Fitting a Nanobody to an Alanine-Rich Helical Surface

Alanine offers a binding partner very little: a single methyl group, with no charge and no side-chain hydrogen bonds. The site considered here, on a DUF1542 domain-containing protein from Carnobacteriaceae bacterium zg-84, is rich in it. A binder must grip helices bearing alanines and a few larger hydrophobic residues, together with an adjoining loop, while accommodating the lysines and aspartates among them.

Target sequence: MKSNAKQDIDTAAEKAKEAIDNSDLPEDVKTKAKDAVEKAKEAAKQAIDNATTDADVNTEKKLVNKR

Starting binder, a 126-residue nanobody: QVQLQESGGGLVQAGGSLTLSCAVSGLISSIFVLGWFRQAPGKEREFVAAIIVITGSTYYTDSVKGRFTISRDNAKNTVFLQMNSLKPEDTAVYYCAAVAAIISPFYPGPVESQYWGQGTQVTVSS

The predicted pose of the binder on its target:
Amino acid sequence: MKSNAKQDIDTAAEKAKEAIDNSDLPEDVKTKAKDAVEKAKEAAKQAIDNATTDADVNTEKKLVNKR
Amino acid sequence: QVQLQESGGGLVQAGGSLTLSCAVSGLISSIFVLGWFRQAPGKEREFVAAIIVITGSTYYTDSVKGRFTISRDNAKNTVFLQMNSLKPEDTAVYYCAAVAAIISPFYPGPVESQYWGQGTQVTVSS
């Protein structure tokens, strides 16, 4: 099962981009604001991946090396 | 969910300066863009300036570039518009605006995406 946290982040980012698109902002400002939303989305997903990766890697590598 | 309140408008002579303030309250962490719009009598409301919250990048309509500066004071949750070298053409009601999203499966209904203050009048006399 993949993390529901990443799905929630994707949904929030899409809603934020929709809010920006529906605003009265000029198109060049909308583009830059959506780029900022995408960067925030990827940073949040990376934080989740780093936590998961650290837990999995340390357990298996230690068992192999002791042998 | 977001409340915006402008202040600092008034009457000023051409060539003068004013600083507008906008107090931001409510779900401030949901805000992606803060900005200023203005509406002169008989005209459509037009974009003036914006700041993108995450990056701090600023944007201006062409007619105000080099004269107006948008900024934030994060400690007081306040957005400013410094207006220099004012012209009679800058006469308008100035509105603070926010673009936000609040997404939760635990709350009913759609979240409003754009918020407005009530406006502050700026009048520039010749």
């Amino acid at each position: 099962m993949k993390s529901n946290a990443k799905q929630d982040i994707d949904t929030a980012a899409e809603k934020a981009k929709e809010a920006i698109d529906n605003s009265d902002l000029p198109e060049d400002v909308k583009t830059k604001a959506k780029d900022a939303v995408e960067k925030a989305k990827e940073a949040a997903k990376q934080a989740i991946d780093n936590a998961t990766t650290d837990a999995d890697v340390n357990t298996e590598k230690k068992l192999v090396n002791k042998r | 969910q977001v409340q915006l309140q402008e202040s600092g408008g008034g009457l000023v002579q051409a060539g003068g300066s004013l600083t507008l303030s906008c107090a931001v309250s409510g779900l401030i962490s949901s805000i992606f863009v803060l900005g200023w719009f203005r509406q002169a009598p008989g005209k459509e409301r037009e974009f003036v300036a914006a700041i993108i919250v995450i990056t701090g990048s600023t944007y201006y309509t062409d007619s105000v570039k080099g004269r107006f500066t948008i900024s934030r004071d994060n400690a007081k949750n306040t957005v400013f518009l410094q207006m220099n070298s004012l012209k009679p053409e800058d006469t308008a009601v100035y509105y603070c605006a926010a673009v936000a999203a609040i997404i939760s499966p635990f709350y009913p209904g759609p979240v409003e995406s754009q918020y407005w203050g009530q406006g502050t009048q700026v009048t520039v006399s010749s």

All structures and effects described here are model-based predictions, and none has been checked by experiment. Residues are numbered sequentially along each chain, not by an antibody convention.

At the outset, the nanobody's first binding loop, CDR1, meets target Ala16, Leu25 and Val37. CDR2 lies along the target from Val29 to Ala40, and CDR3 from Ala12 to Leu25. Framework residues Phe37 and Phe47 cover the target loop around Leu25. Each mutant is made from the best design so far, the incumbent, and compared with it.

1. The Ala50Glu mutant's predicted affinity sinks far below the incumbent's. Ala50, in CDR2, only grazes target Leu25 and Val29, and with glutamate there no reliable binding pose emerges. The likely difficulty is that a larger, charged side chain must fit against hydrophobic residues that cannot replace the water it gives up.

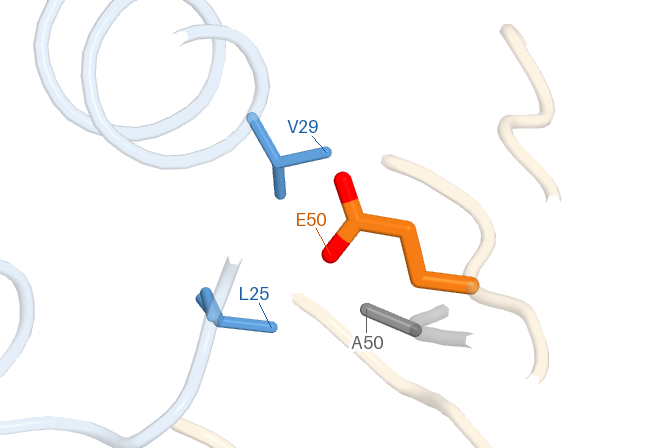
Ala50Glu beside target Leu25 and Val29, with the old side chain in gray, the new one in orange and target residues in blue. Throughout, dashed lines are the polar contacts of just the one model drawn; the discussion ignores those that don't recur across predictions.

2. For Gln114Arg, the computed verdict is a severely impaired binder. Gln114, in CDR3, rests against target Ser23 and Asp24 and hydrogen-bonds to Asp24, including its backbone. Arginine might seem a natural partner for aspartate, but it bonds instead to the backbone of target Asn22. The pose shifts, and binder Val99 loses target Ser23 and Leu25, suggesting that glutamine's particular reach helps hold the loop in register.

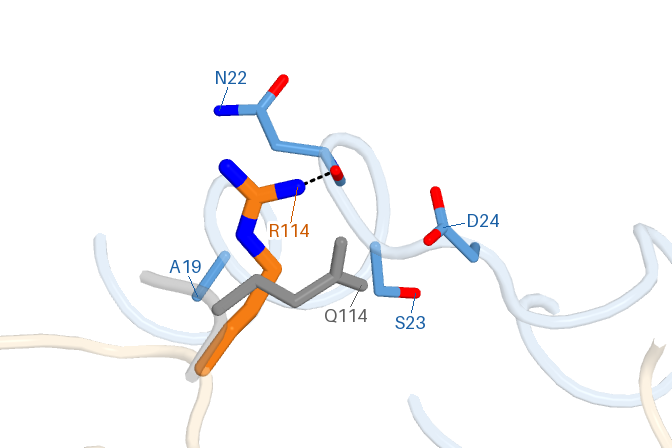
Gln114Arg with target Ala19, Asn22, Ser23 and Asp24.

3. Carrying Ala50Arg, the binder is expected to attach much less firmly. The light contact with target Leu25 and Val29 again gives way to a complex that cannot be placed with confidence. Since both charges fare badly, the trouble is probably bulk, burial of charge, or both.

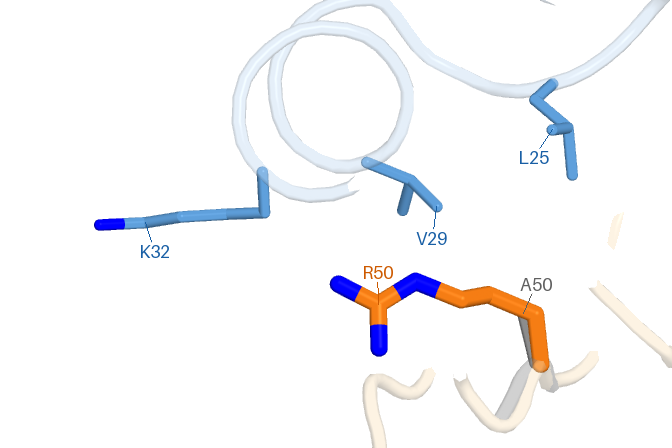
Ala50Arg laid onto the incumbent's pose, near target Leu25, Val29 and Lys32.

4. The predicted binding outlook for Ile54Glu is neutral. Isoleucine at this CDR2 position lies against target Ala36 and Ala40, whereas glutamate forms a salt bridge with target Lys39. As the pose shifts, binder Phe32 leaves target Ala16 for Ala36 and Ala40, and other contacts are exchanged. The gains appear merely to offset the losses, and Ile54 stays.

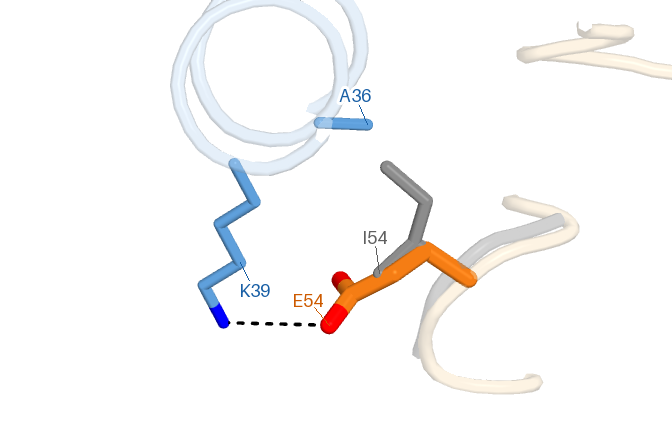
Ile54Glu with target Ala36 and Lys39, the old binder laid onto the new pose.

5. Phe32Tyr with Ile52Arg reads as a large loss in predicted affinity. In the incumbent, Phe32 of CDR1 contacts target Ala16 and Val37, and Ile52 of CDR2 contacts target Lys32 and Ala33. The double mutant has no dependable pose. Arginine beside a lysine is a plausible culprit, but this mutant alone cannot separate the two mutations.

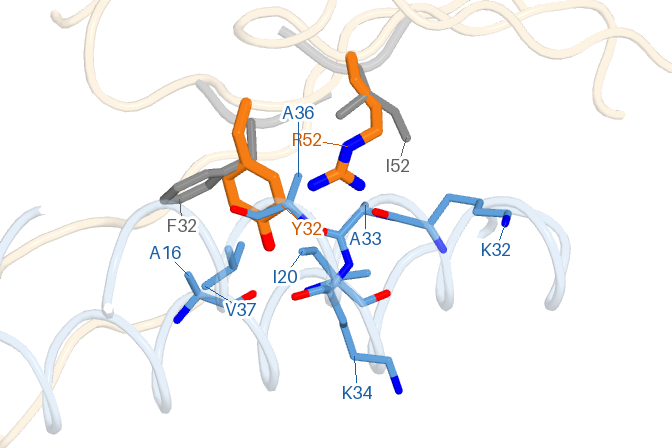
Phe32Tyr and Ile52Arg laid onto the incumbent's pose, with target residues including Ala16, Lys32, Ala33 and Val37.

6. The Gln114Glu mutant's modelled affinity falls below the incumbent's. Glutamate keeps glutamine's shape but cannot donate hydrogen bonds, and it would bring a negative charge toward target Asp24. The bonds to Asp24 vanish, leaving only glancing contact with target Ala19 and Ser23. As with arginine, the pose moves and binder Val99 loses target Ser23 and Leu25. The position seems to need both a donor and the proper length.

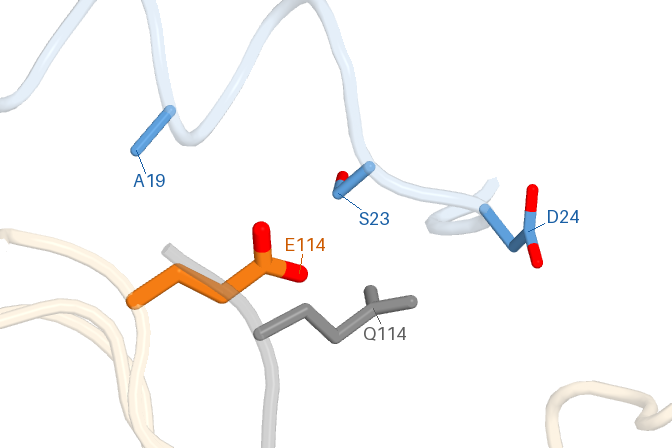
Gln114Glu with target Ala19, Ser23 and Asp24.

7. Ile103Tyr is predicted to give an improved binder, and it becomes the incumbent. Ile103, in CDR3, sits against target Ala12 and Lys15, while the tyrosine only brushes Lys15. The contacts therefore do not explain the gain.

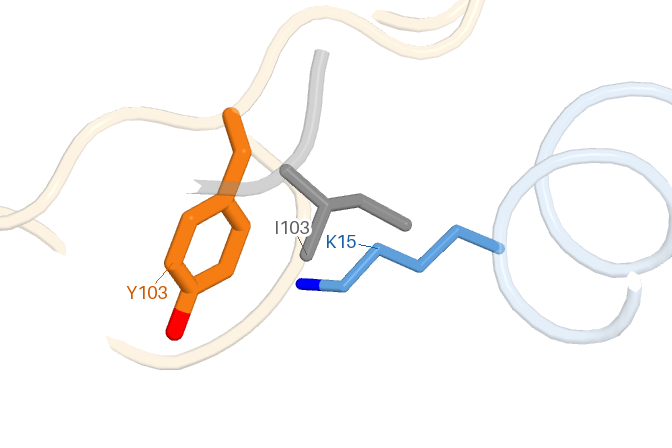
Ile103Tyr beside target Lys15, the old binder laid onto the new pose.

8. With Ile52Tyr, the binder is expected to hold far less firmly. Tyrosine keeps the contact with target Ala33 but loses Lys32, and nearby binder Ile54 comes away from target Ala36. The ring may be too large to let CDR2 lie close to the helix, an explanation that could also apply to arginine in mutant 5.

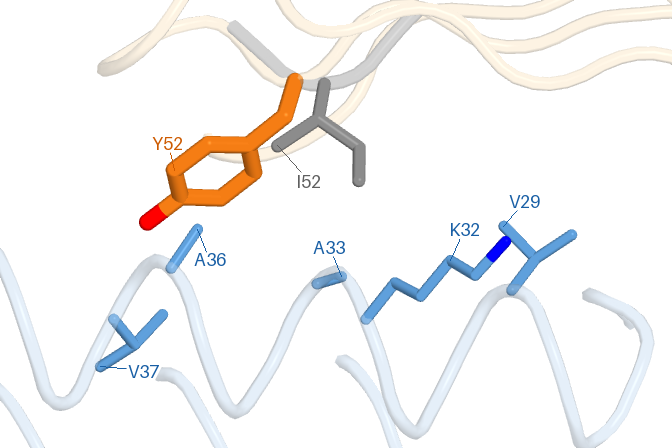
Ile52Tyr with target Val29, Lys32, Ala33, Ala36 and Val37.

9. For Ser30Asn, the computed outlook is neutral. Neither side chain at this CDR1 position makes a lasting contact with the target, so exchanging one small polar group for another presumably matters little. Serine is retained.

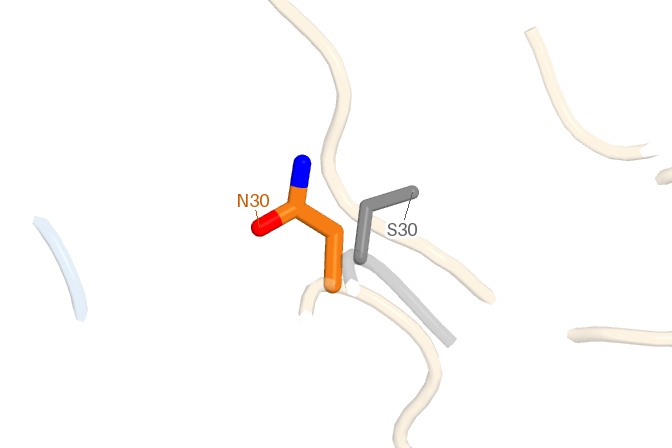
Ser30Asn, with no target residue close enough to be drawn.

10. Ala100Gln probably makes no real difference to predicted affinity. Both residues at this CDR3 position merely skim target Ala19. Contacts appear elsewhere, including binder Phe32 with target Val37 and binder Tyr103 with target Asp8, but they bring no clear advantage, and the incumbent stands.

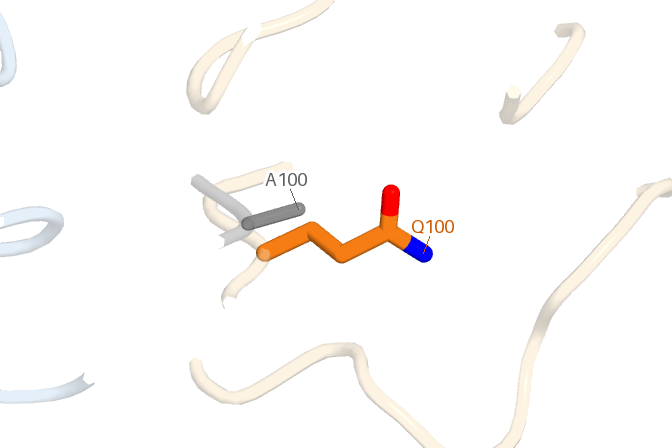
Ala100Gln, with no target residue within drawing range.

11. The predicted affinity of the Phe32Asn, Pro110Gly double mutant stays about level with the incumbent's. Binder Phe32 now touches target Ala16 and Arg67, and asparagine keeps only Ala16. In CDR3, glycine gives up proline's contact with target Glu18. Either the lost contacts are worth little or the mutations compensate for each other; neither is kept.

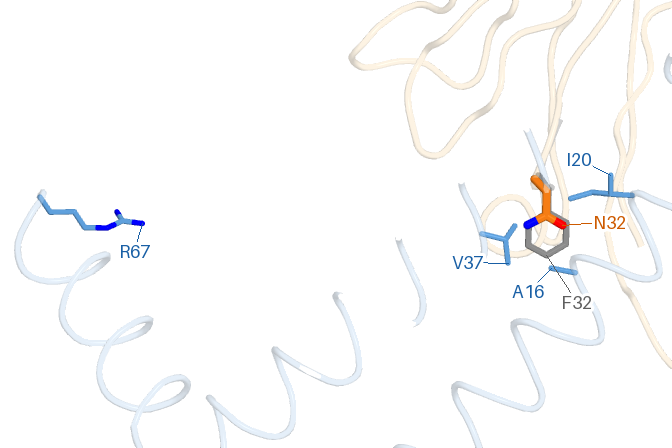
Phe32Asn with target Ala16, Ile20, Val37 and Arg67.

12. The modelled verdict on Ser113Phe is an impaired binder. Ser113, in CDR3, contacts only target Ala19, while phenylalanine reaches Glu18 and Asn22 as well. Across the interface, however, binder Ile54 loses target Ala36. The added bulk may disturb the seating of the nanobody, and the ring's new neighbors are polar residues that offer it little in return.

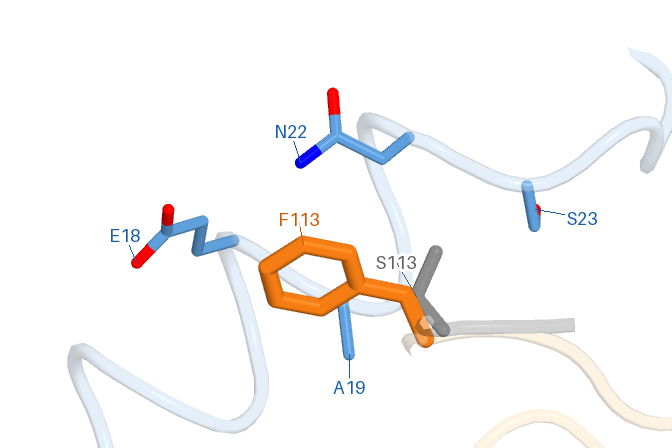
Ser113Phe with target Glu18, Ala19, Asn22 and Ser23.

13. Carrying Pro110Tyr, the binder is expected to attach about as firmly as before and does not displace the incumbent. Like glycine, tyrosine loses the contact with target Glu18 and finds no steady replacement. That contact appears dispensable.

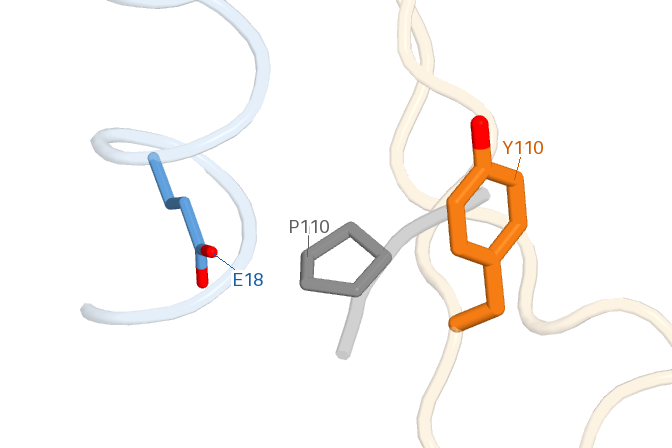
Pro110Tyr near target Glu18.

14. The predicted outlook for Val33Ala with Ser113Asn is negative. Shortening binder Val33, in CDR1, leaves only a faint contact with target Leu25. Asn113 adds hydrogen bonds to the backbone of target Ala19 and Asn22, but binder Ile52 loses target Lys32 and Ile54 again loses target Ala36. Thinner packing at 33 or crowding at 113 could be responsible, and the new hydrogen bonds do not rescue the pair.

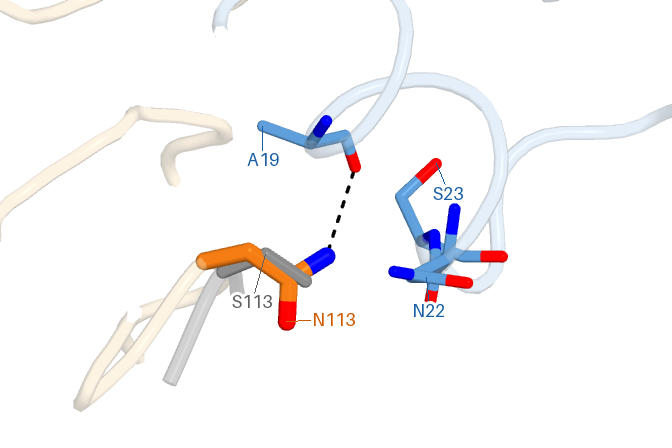
Ser113Asn with target Ala19, Asn22 and Ser23.

15. Phe32Tyr alone reads as a gain in predicted affinity and is carried forward. The ring stays on target Ala16 but leaves Arg67. Binder Glu112 and Trp116 pick up target Lys15 and Asp24, respectively, while binder Phe47 and Val99 shed some contacts. These exchanges offer no single explanation for the gain. The result does point toward Ile52Arg as the problem in mutant 5, although that mutant lacked Tyr103.

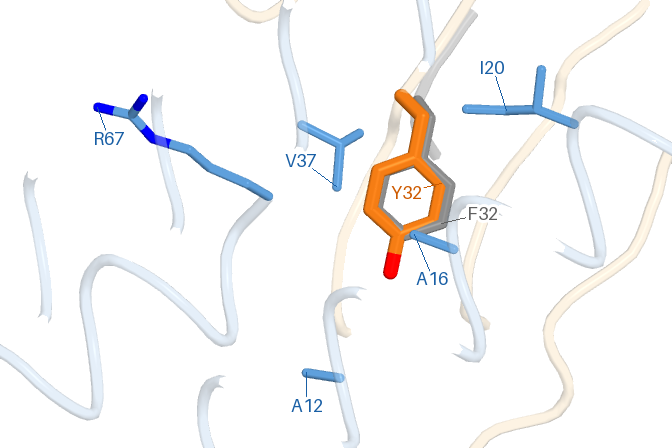
Phe32Tyr with target Ala12, Ala16, Ile20, Val37 and Arg67.

16. With Val33Ile and Glu112Tyr, computed affinity rises above the incumbent's, and both mutations are kept. Where binder Val33 reached only target Leu25, isoleucine also meets target Ile20 and Ala33. In CDR3, Glu112 touched only target Lys15, whereas tyrosine covers Ala12, Lys15 and Ala16. Binder Tyr32 gains target Val37, and Trp116 releases target Asp24. Both mutations plausibly bury more nonpolar surface, since alanines leave room for a ring and lysine has a hydrocarbon stem, but the credit cannot be divided.

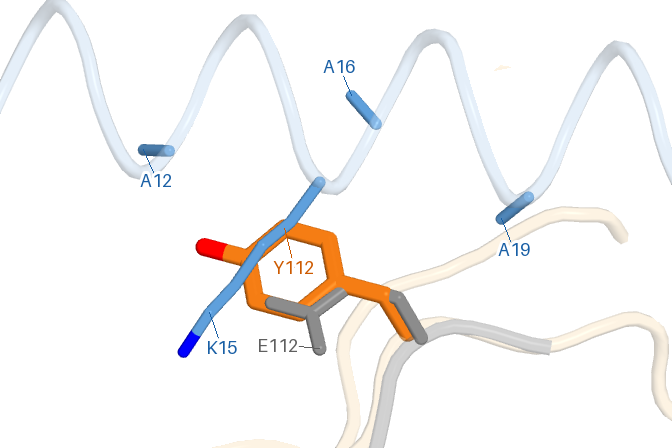
Glu112Tyr with target Ala12, Lys15, Ala16 and Ala19.

17. Ile54Leu is predicted to be an equivalent binder, so isoleucine remains. The two isomers both rest on target Ala36 and Val37. Together with the glutamate result, this suggests a fairly forgiving position.

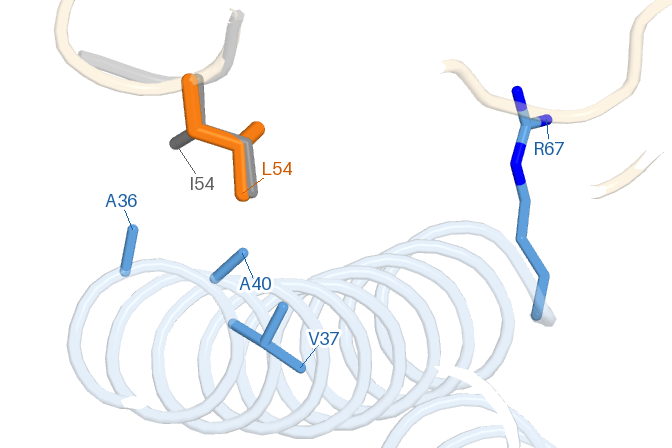
Ile54Leu with target Ala36, Val37, Ala40 and Arg67.

18. With Tyr112Leu, the binder is expected to attach less firmly, and the incumbent stands. The pose shifts, and leucine lies against target Glu18 and Ala19 instead of Ala12, Lys15 and Ala16. Binder Tyr32 slips off target Ala16 and Val37 onto Lys15 and Ala19, and binder Ile33 trades target Ala33 for Ala19. Hydrophobicity alone seems insufficient at 112, where tyrosine's broad ring may help fix the nanobody's position along the helix.

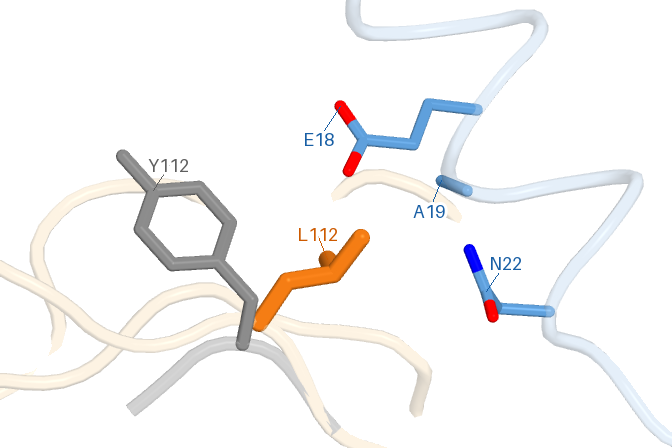
Tyr112Leu with target Glu18, Ala19 and Asn22, the old binder laid onto the new pose.

The best design overall is mutant 16, which carries Phe32Tyr, Val33Ile, Ile103Tyr and Glu112Tyr. Its interface is modelled with confidence, and it is predicted to bind far better than the starting nanobody.

Final sequence: QVQLQESGGGLVQAGGSLTLSCAVSGLISSIYILGWFRQAPGKEREFVAAIIVITGSTYYTDSVKGRFTISRDNAKNTVFLQMNSLKPEDTAVYYCAAVAAIYSPFYPGPVYSQYWGQGTQVTVSS

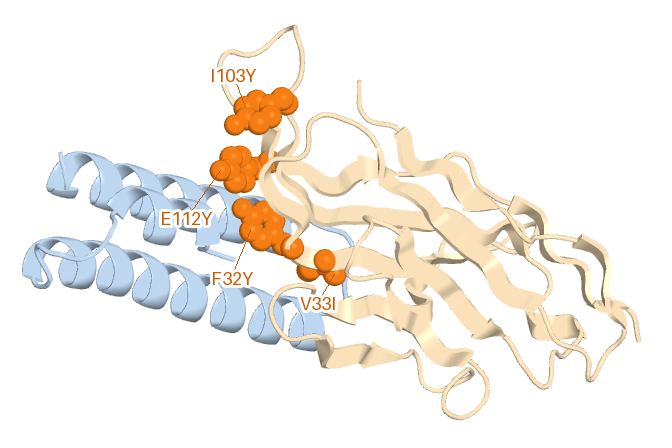
The whole final complex, with the target in pale blue, the binder in pale orange and the side chains that differ from the start as orange spheres.

For this target, the predictions favor close nonpolar packing with one precise polar attachment. The packing comes from tyrosine at binder position 112, over target Ala12, Lys15 and Ala16; tyrosine at 32, on target Ala16 and Val37; and isoleucine at 33, among target Ile20, Leu25 and Ala33. Binder Ile52 fits against target Lys32 and Ala33, while 54 accepts either isoleucine or leucine. Binder Phe37, Phe47, Tyr59 and Val99, never varied, complete the surface. Tyrosine is also preferred at 103, for reasons the contacts leave open. The polar attachment is binder Gln114, whose neutral amide bonds to target Asp24.

The predictions argue against large charged residues at binder position 50, bulky ones at 52, either charge at 114, and leucine in place of Tyr112. Position 113 is probably best left small, while the substitutions tried at 30, 100 and 110 offer little. An added salt bridge or hydrogen bond is not in itself a reason to expect tighter binding if the surrounding packing is disturbed.